Student: The target is Protein hcp1 from a Rubrivivax species: MAIKGAYGQEDFLLYLEGIKGESRNIKFPEQIEVESWSFGLSQTGSFGYGGAGGGAGKVQFKELSFVTKMCAASPKLQTACVTGQHIPKAILTCCKAGGSQQFPFYTVTLTDVLVSGYTIKAEGETVLPQDFVTLSFAKIEVAYSTQSAGGNMGAAIKAGWDLNRNAPV

The starting nanobody, numbered sequentially, is: QVQLVESGGGLVQAGGSLRLSCVVSGSISNVINRGWYRQAPGKQRELVAAIILDGSTGYVDSVKGRFTISKDNAKKTVYLQMNSLKPEDTADYFCNLDRAGGALESVWGQGTQVTVSS

Co-folded model of the target and the binder:
């Protein structure tokens, strides 16, 4: 078991419907323990292009990428990628310590998910290979919450996009 | 908008059993986890048991084998079956739900008192 320091330590837990990991976190049992993750989006629109008709831009979402050490989920992630398995829901939860409790401060919820890429790498003298995984999705919702002085969740801030409708949620 | 109501607490002799219920008013879509916490007088609130969307459960070591968390999504209810109760289990028990639909929020019930007499 890896032990992280008490301050500034963050845990990333990924729920993938139908694919269990090895999390022993009591609050997030059997979720995938994520080492790192990313997603992004960009806007192709421009002001001034095409003057009279306007060149309307379109938001482009990058897939969500994550890295995990090889675990019980690894063969299932590979199979899901090979078969194009539909995963109805995925939830990435970012937690930090808040006194005696884990405090979720950020979530990414994906709907109608596909494992679009799977790469396994083993380098150097590391004990376990790493999985590099990409997820595509039809809808994304993110939520953030500040932590109050007492460790409770503060006000929530949210955003969401439905890629099939090209519209906010 | 989402509210939690606990029931089932009370006074019981050591070795006895109680079943706590927590009913959710509102949507349970986008729930990250549901769980039970407890707080004894003068102590910090501690996680007792949790259950996630796929039914996977986690328990603190002091209750493993004695407590069982379960859910009934049709009734929007989470249960805590508490067997072989000990005086150390005396506490206020709180239902909790974390959700990420549109907004990240943590919702707590008002609690239900469990008292275990020797």
């Amino acid at each position: 078991m890896a032990i992280k320091g008490a301050y500034g330590q963050e845990d990333f837990l990924l729920y993938l419907e139908g694919i269990k990991g090895e999390s022993r976190n009591i609050k997030f049992p059997e979720q995938i323990e994520v080492e790192s993750w990313s997603f992004g989006l960009s806007q192709t629109g421009s002001f001034g292009y095409g003057g009279a008709g306007g060149g309307a831009g379109k938001v482009q979402f990058k897939e969500l990428s994550f890295v995990t050490k090889m675990c019980a989920a690894s063969p299932k992630l590979q199979t899901a990628c090979v078969t194009g398995q539909h995963i109805p829901k995925a939830i990435l939860t970012c937690c930090k310590a808040g006194g005696s409790q884990q405090f979720p401060f950020y979530t990414v919820t994906l709907t109608d998910v596909l494992v679009s890429g799977y790469t396994i790498k083993a380098e150097g003298e590391t004990v376990l290979p790493q999985d590099f995984v990409t997820l595509s999705f039809a809808k994304i919702e993110v939520a953030y919450s500040t932590q109050s002085a007492g460790g409770n969740m503060g006000a929530a801030i949210k955003a969401g996009w439905d890629l099939n409708r090209n519209a906010p949620v | 908008q989402v509210q939690l109501v606990e029931s089932g607490g009370g006074l019981v002799q050591a070795g006895g059993s109680l079943r706590l219920s927590c009913v959710v008013s509102g949507s349970i879509s986008n729930v990250i986890n549901r769980g039970w916490y407890r707080q004894a007088p003068g102590k910090q609130r501690e996680l007792v048991a949790a259950i996630i969307l796929d039914g996977s459960t986690g328990y603190v070591d002091s209750v493993k084998g004695r407590f069982t968390i379960s859910k009934d999504n049709a009734k929007k209810t989470v249960y805590l079956q508490m067997n072989s109760l000990k005086p150390e289990d005396t506490a206020d028990y709180f239902c909790n739900l974390d959700r990420a639909g549109g907004a990240l929020e943590s919702v707590w019930g008002q609690g239900t008192q469990v008292t275990v007499s020797s």

Tutor: All structures and effects of mutations here are inferred from predictions, not measured.

Student: Binder N33 rests against target K27, while binder G102 grazes target E141, V142, A143 and K158. Does N33V/G102M make a better or a worse binder?

Tutor: A worse one, as predicted. V33 adds contact with target F28, but binder I32 loses it, and M102 only brushes target K158. Either mutation could be responsible, so the start remains the working design.

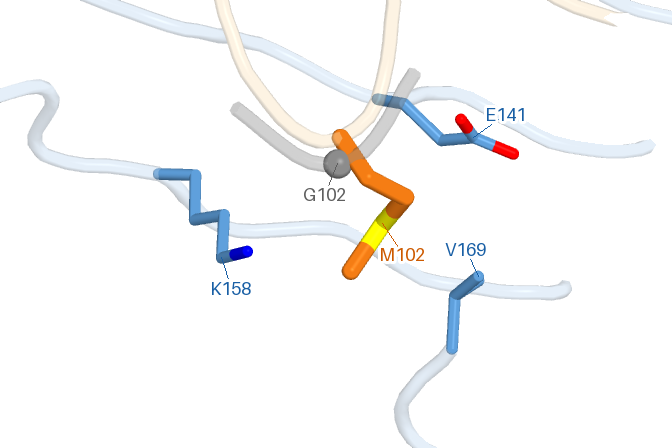
G102M near target E141, K158 and V169, with the old side chain gray, the new one orange and target residues blue. These views use one predicted model apiece and draw its polar contacts as dashes; the text goes by what most predictions agree on, which may be fewer bonds.

Student: G58 in CDR2 lightly touches target I26 and P29. What would you expect G58M to do to binding?

Tutor: Probably weaken it greatly. No reliable pose emerges, so I can only infer that methionine crowds the target loop.

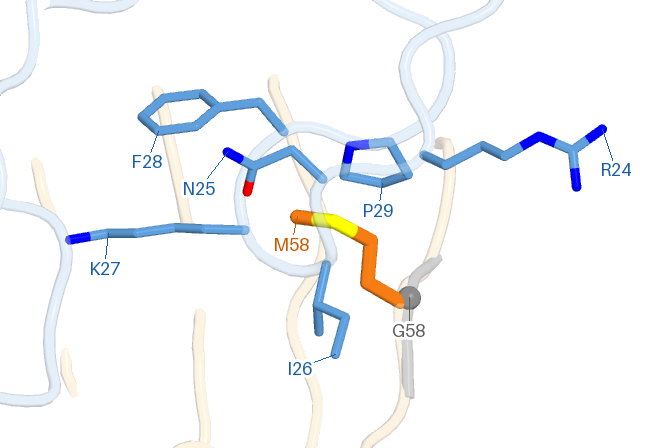
G58M laid onto the earlier pose, beside target residues R24 to P29.

Student: L53 in CDR2 leans on target Y15. Is binding impaired by L53P?

Tutor: Not at all; it's predicted to be enhanced. P53 still meets target Y15, and no contact is gained, but proline may steady the loop while offering a nonpolar face to the aromatic ring. L53P enters the working design.

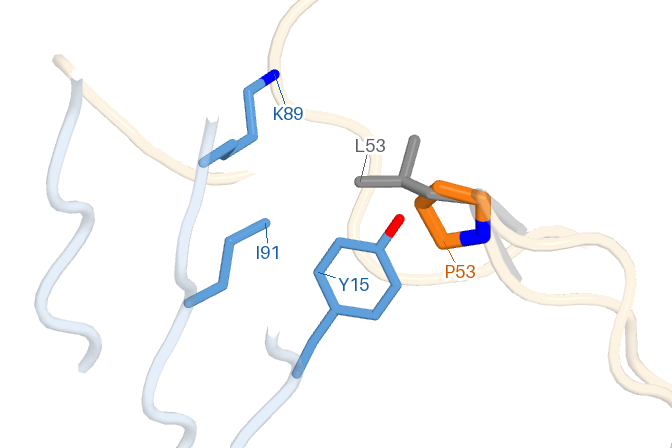
L53P with target Y15, K89 and I91.

Student: Binder I32, A50 and S106 sit against target F28, K27 and M153, respectively. Is I32Y/A50L/S106L better or worse?

Tutor: Far worse in the prediction, with no dependable pose. All three side chains grow at existing contacts, so crowding is plausible, though I can't say where.

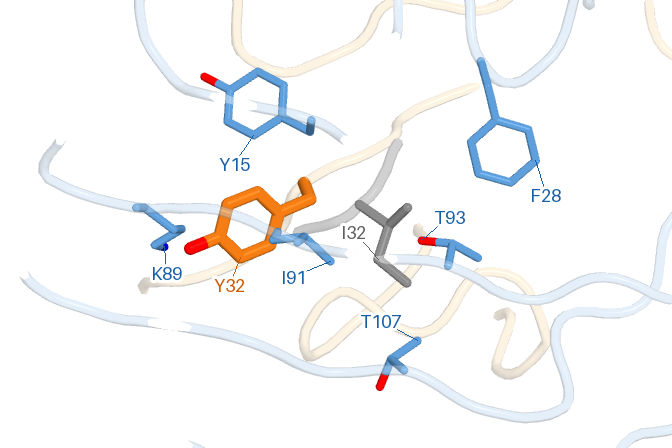
I32Y laid onto the earlier pose, near target Y15, F28 and I91.

Student: In CDR3, L104 lies on target P104, F105, T107, S145 and M153, and E105 skims target M153. What should L104A/E105R do?

Tutor: Probably strengthen binding. A104 gives up that packing and makes a backbone hydrogen bond to target S145, while R105 just grazes target M153 and G154. Perhaps the smaller residue lets the backbone settle against the target strand, but neither mutation is isolated. Both carry forward.

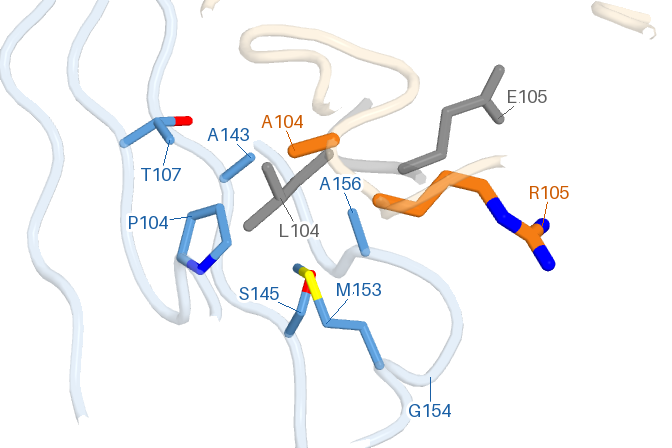
L104A/E105R with target P104, T107, S145 and M153.

Student: Binder I32 contacts target F28, binder G101 is loosely near target T107 and T109, and binder R105 skims target M153. Does I32F/G101Q/R105E impair binding?

Tutor: Yes, by prediction. The pose shifts: F32 lies on target Y15 and I91, Q101 brushes target T107, and E105 forms a salt bridge with target K158. Binder A50 and P53 lose their packing, which may outweigh the new charge pair.

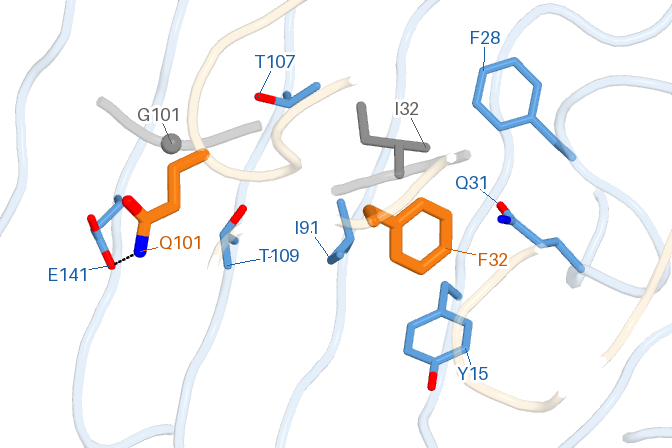
G101Q and I32F with target Y15, F28, I91 and T107.

Student: Y59 in CDR2 just reaches target I26, and binder A104 has its backbone bond to target S145. Better or worse with Y59Q/A104T?

Tutor: Neither; predicted binding stays comparable. Q59 remains peripheral and T104 has no steady contact, but binder A100 and R105 gain hydrogen bonds to target T107 and P104. These may offset the losses. The working design stands.

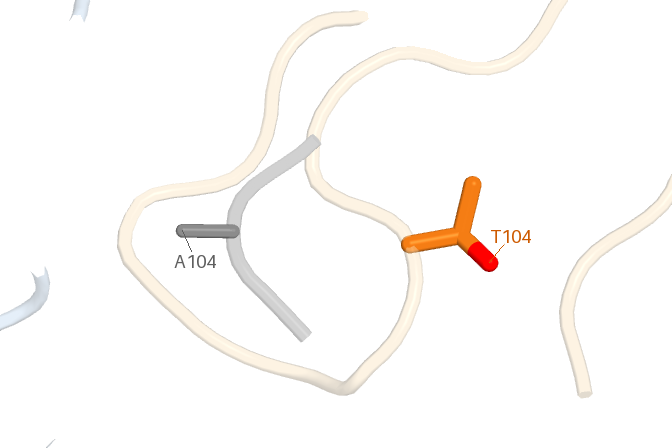
A104T, with the old binder laid onto the new pose and no target residue close enough to draw.

Student: Binder N33 touches target K27, binder D54 meets target Y15, and binder Y59 grazes target I26. What do you expect from N33V/D54N/Y59I?

Tutor: Probably stronger binding. V33 covers target K27 and F28, while N54 and I59 keep their predecessors' contacts. Binder A100 and R105 gain hydrogen bonds to target T107 and P104, though bonds to target K89 and K20 disappear. Valine may suit the aromatic neighbor, but it also featured in a losing round, so credit stays shared. All three join the working design.

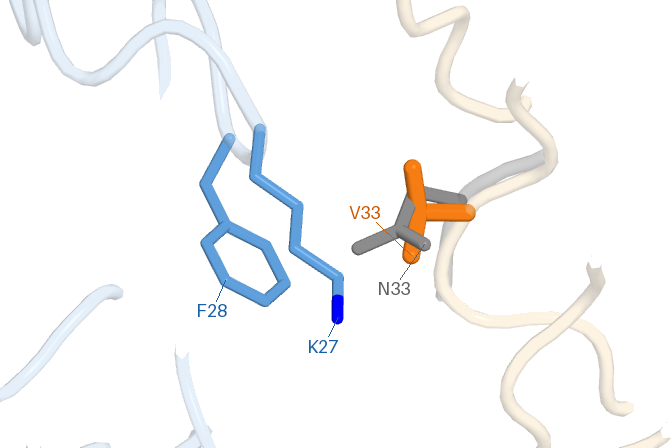
N33V beside target K27 and F28.

Student: I52 in CDR2 lies against target Y15, P29 and Q31. Binder G58 skims target I26 and P29, and binder G102 target A156 and K158. Is binding impaired by I52V/G58N/G102P?

Tutor: Yes, the prediction has it impaired. V52 contacts target F28 and P29 but leaves Y15 and Q31. N58 and P102 gain hydrogen bonds to target I26 and K158, yet binder R45, L47 and A100 lose contacts. The new bonds may come at the expense of the wider fit.

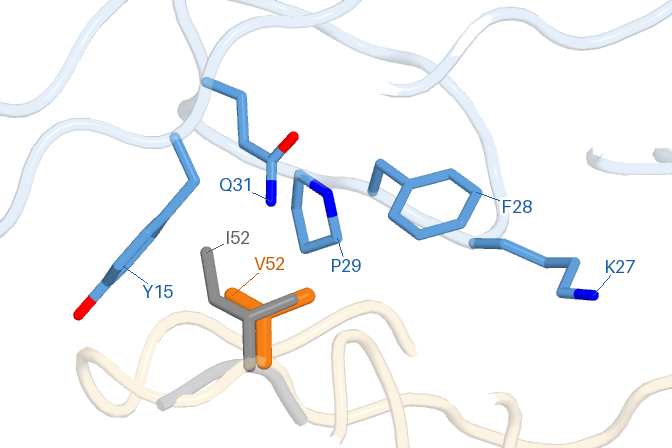
I52V with target Y15, F28, P29 and Q31.

Student: The backbones of S29 in CDR1 and A100 in CDR3 hydrogen-bond to target K89 and T107, respectively. Does S29R/A100G give a better or a worse binder?

Tutor: A worse predicted binder. Both bonds vanish. R29 brings positive charge close to target K89, which likely repels it, and the more flexible G100 only brushes target T107 and T109.

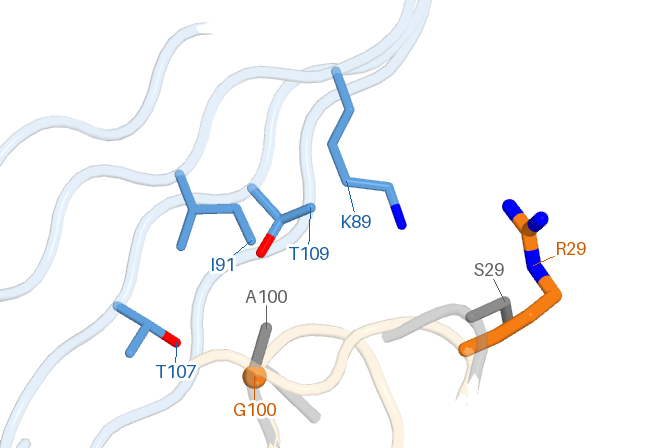
A100G and S29R with target K89, I91, T107 and T109.

Student: Binder N30 is marginally in touch with target K89, binder T57 with target P29, and binder G58 with target I26 and P29. What would N30Q/T57I/G58P do?

Tutor: Probably weaken binding severely; no convincing pose is found. Proline could distort the CDR2 strand, and every replacement of binder G58 so far accompanies a setback, although the other mutations may contribute.

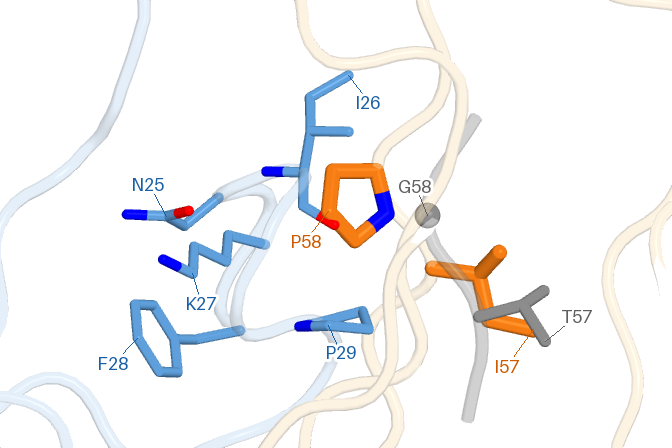
G58P and T57I laid onto the earlier pose, beside target residues N25 to P29.

Student: Binder S29 bonds to target K89, binder P53 rests on target Y15, and binder T57 grazes target P29. Does S29A/P53G/T57S impair binding?

Tutor: Yes, as modelled. All three smaller residues make only faint contact with those partners. Losing the hydrogen bond and proline's packing could each explain it.

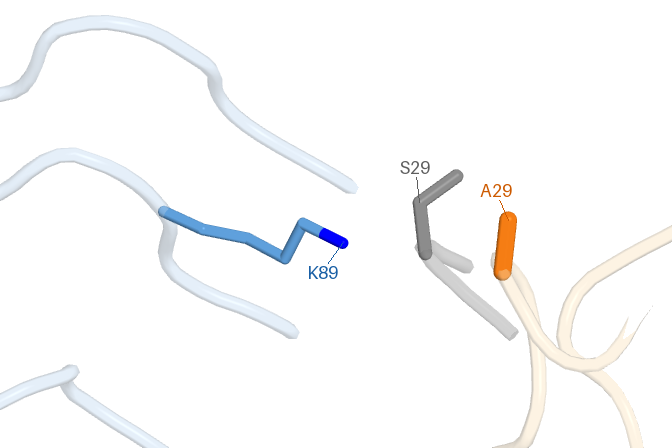
S29A beside target K89.

Student: Besides binder S29 at target K89, there is S56 in CDR2, touching target P29 and hydrogen-bonding to target E30, and binder A103, skimming target A156 and K158. Better or worse with S29R/S56A/A103M?

Tutor: Predicted to be much worse. A56 keeps its packing but has no hydroxyl for target E30. R29 retains the backbone bond but approaches another positive residue, target K139. M103 makes little contact, and binder W108 leaves target Q101. I suspect the lost bond and repulsion, without being able to separate them.

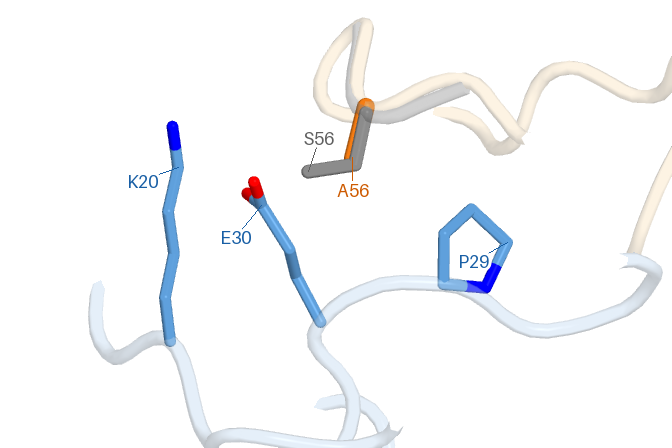
S56A with target K20, P29 and E30.

Student: Binder A50 touches target K27, and D98 in CDR3 forms a salt bridge with that lysine and contacts target P104. With binder S29 still bonded to target K89, what should S29D/A50P/D98E do?

Tutor: Probably weaken binding sharply. The pose moves, and none of the new residues holds a steady contact. Glutamate preserves the charge but may be too long for the bridge, or proline may disrupt the neighboring strand.

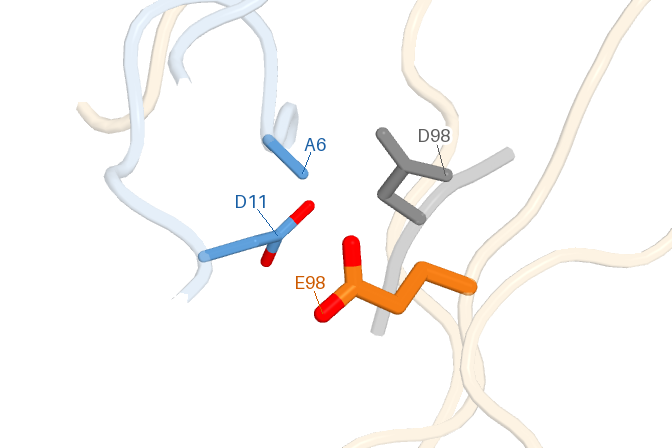
D98E, with the old binder laid onto the new pose, near target A6 and D11.

Student: Binder I52 packs against target Y15, P29 and Q31. Is binding impaired by I52L?

Tutor: No, it's predicted to be preserved. L52 trades target Y15 for F28, which binder V33 stops touching. A similarly sized hydrophobic residue seems to serve equally well, and the working design keeps isoleucine.

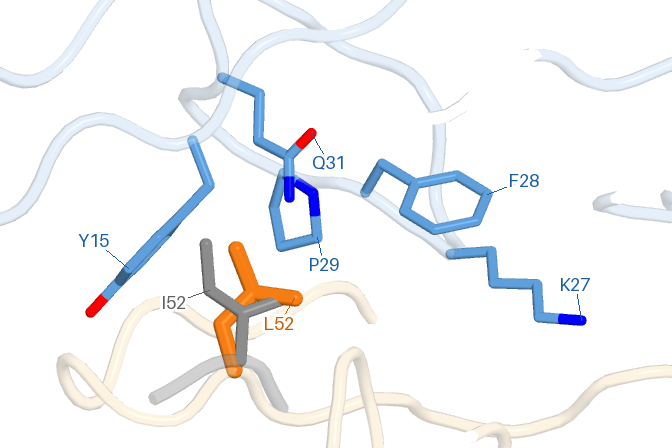
I52L with target Y15, F28, P29 and Q31.

Student: Which design comes out best overall?

Tutor: The one carrying N33V/L53P/D54N/Y59I/L104A/E105R. Its predicted binding is far better than the start's, with a confidently modelled interface: QVQLVESGGGLVQAGGSLRLSCVVSGSISNVIVRGWYRQAPGKQRELVAAIIPNGSTGIVDSVKGRFTISKDNAKKTVYLQMNSLKPEDTADYFCNLDRAGGAARSVWGQGTQVTVSS

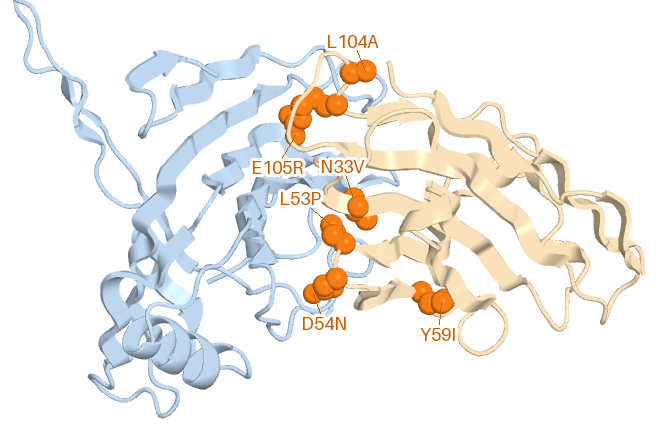
The final complex, target pale blue and binder pale orange, with side chains that differ from the start as orange spheres.

Student: What does this target want from a binder?

Tutor: The predictions favor compact nonpolar side chains around the target's I26 to Q31 loop and Y15: binder I32, V33, L47, A50 and V60, isoleucine or leucine at 52, and proline at 53, the only gain traced to a single mutation. They favor keeping binder D98 paired with target K27 and the hydroxyl of binder S56 at target E30.

On the target's strands, the favored design has backbone hydrogen bonds from binder S29 to target K89 and from binder A100 to target T107. Binder 104 is small, and binder R105 bonds to target P104 and S145 while lying on A143, M153 and A156.

The predictions argue against replacing binder G58, especially with methionine. More tentatively, since these mutations come in groups, they disfavor arginine at binder 29 near the target's lysines, aromatic bulk at binder 32, and larger residues at binder 50 and 101 to 103.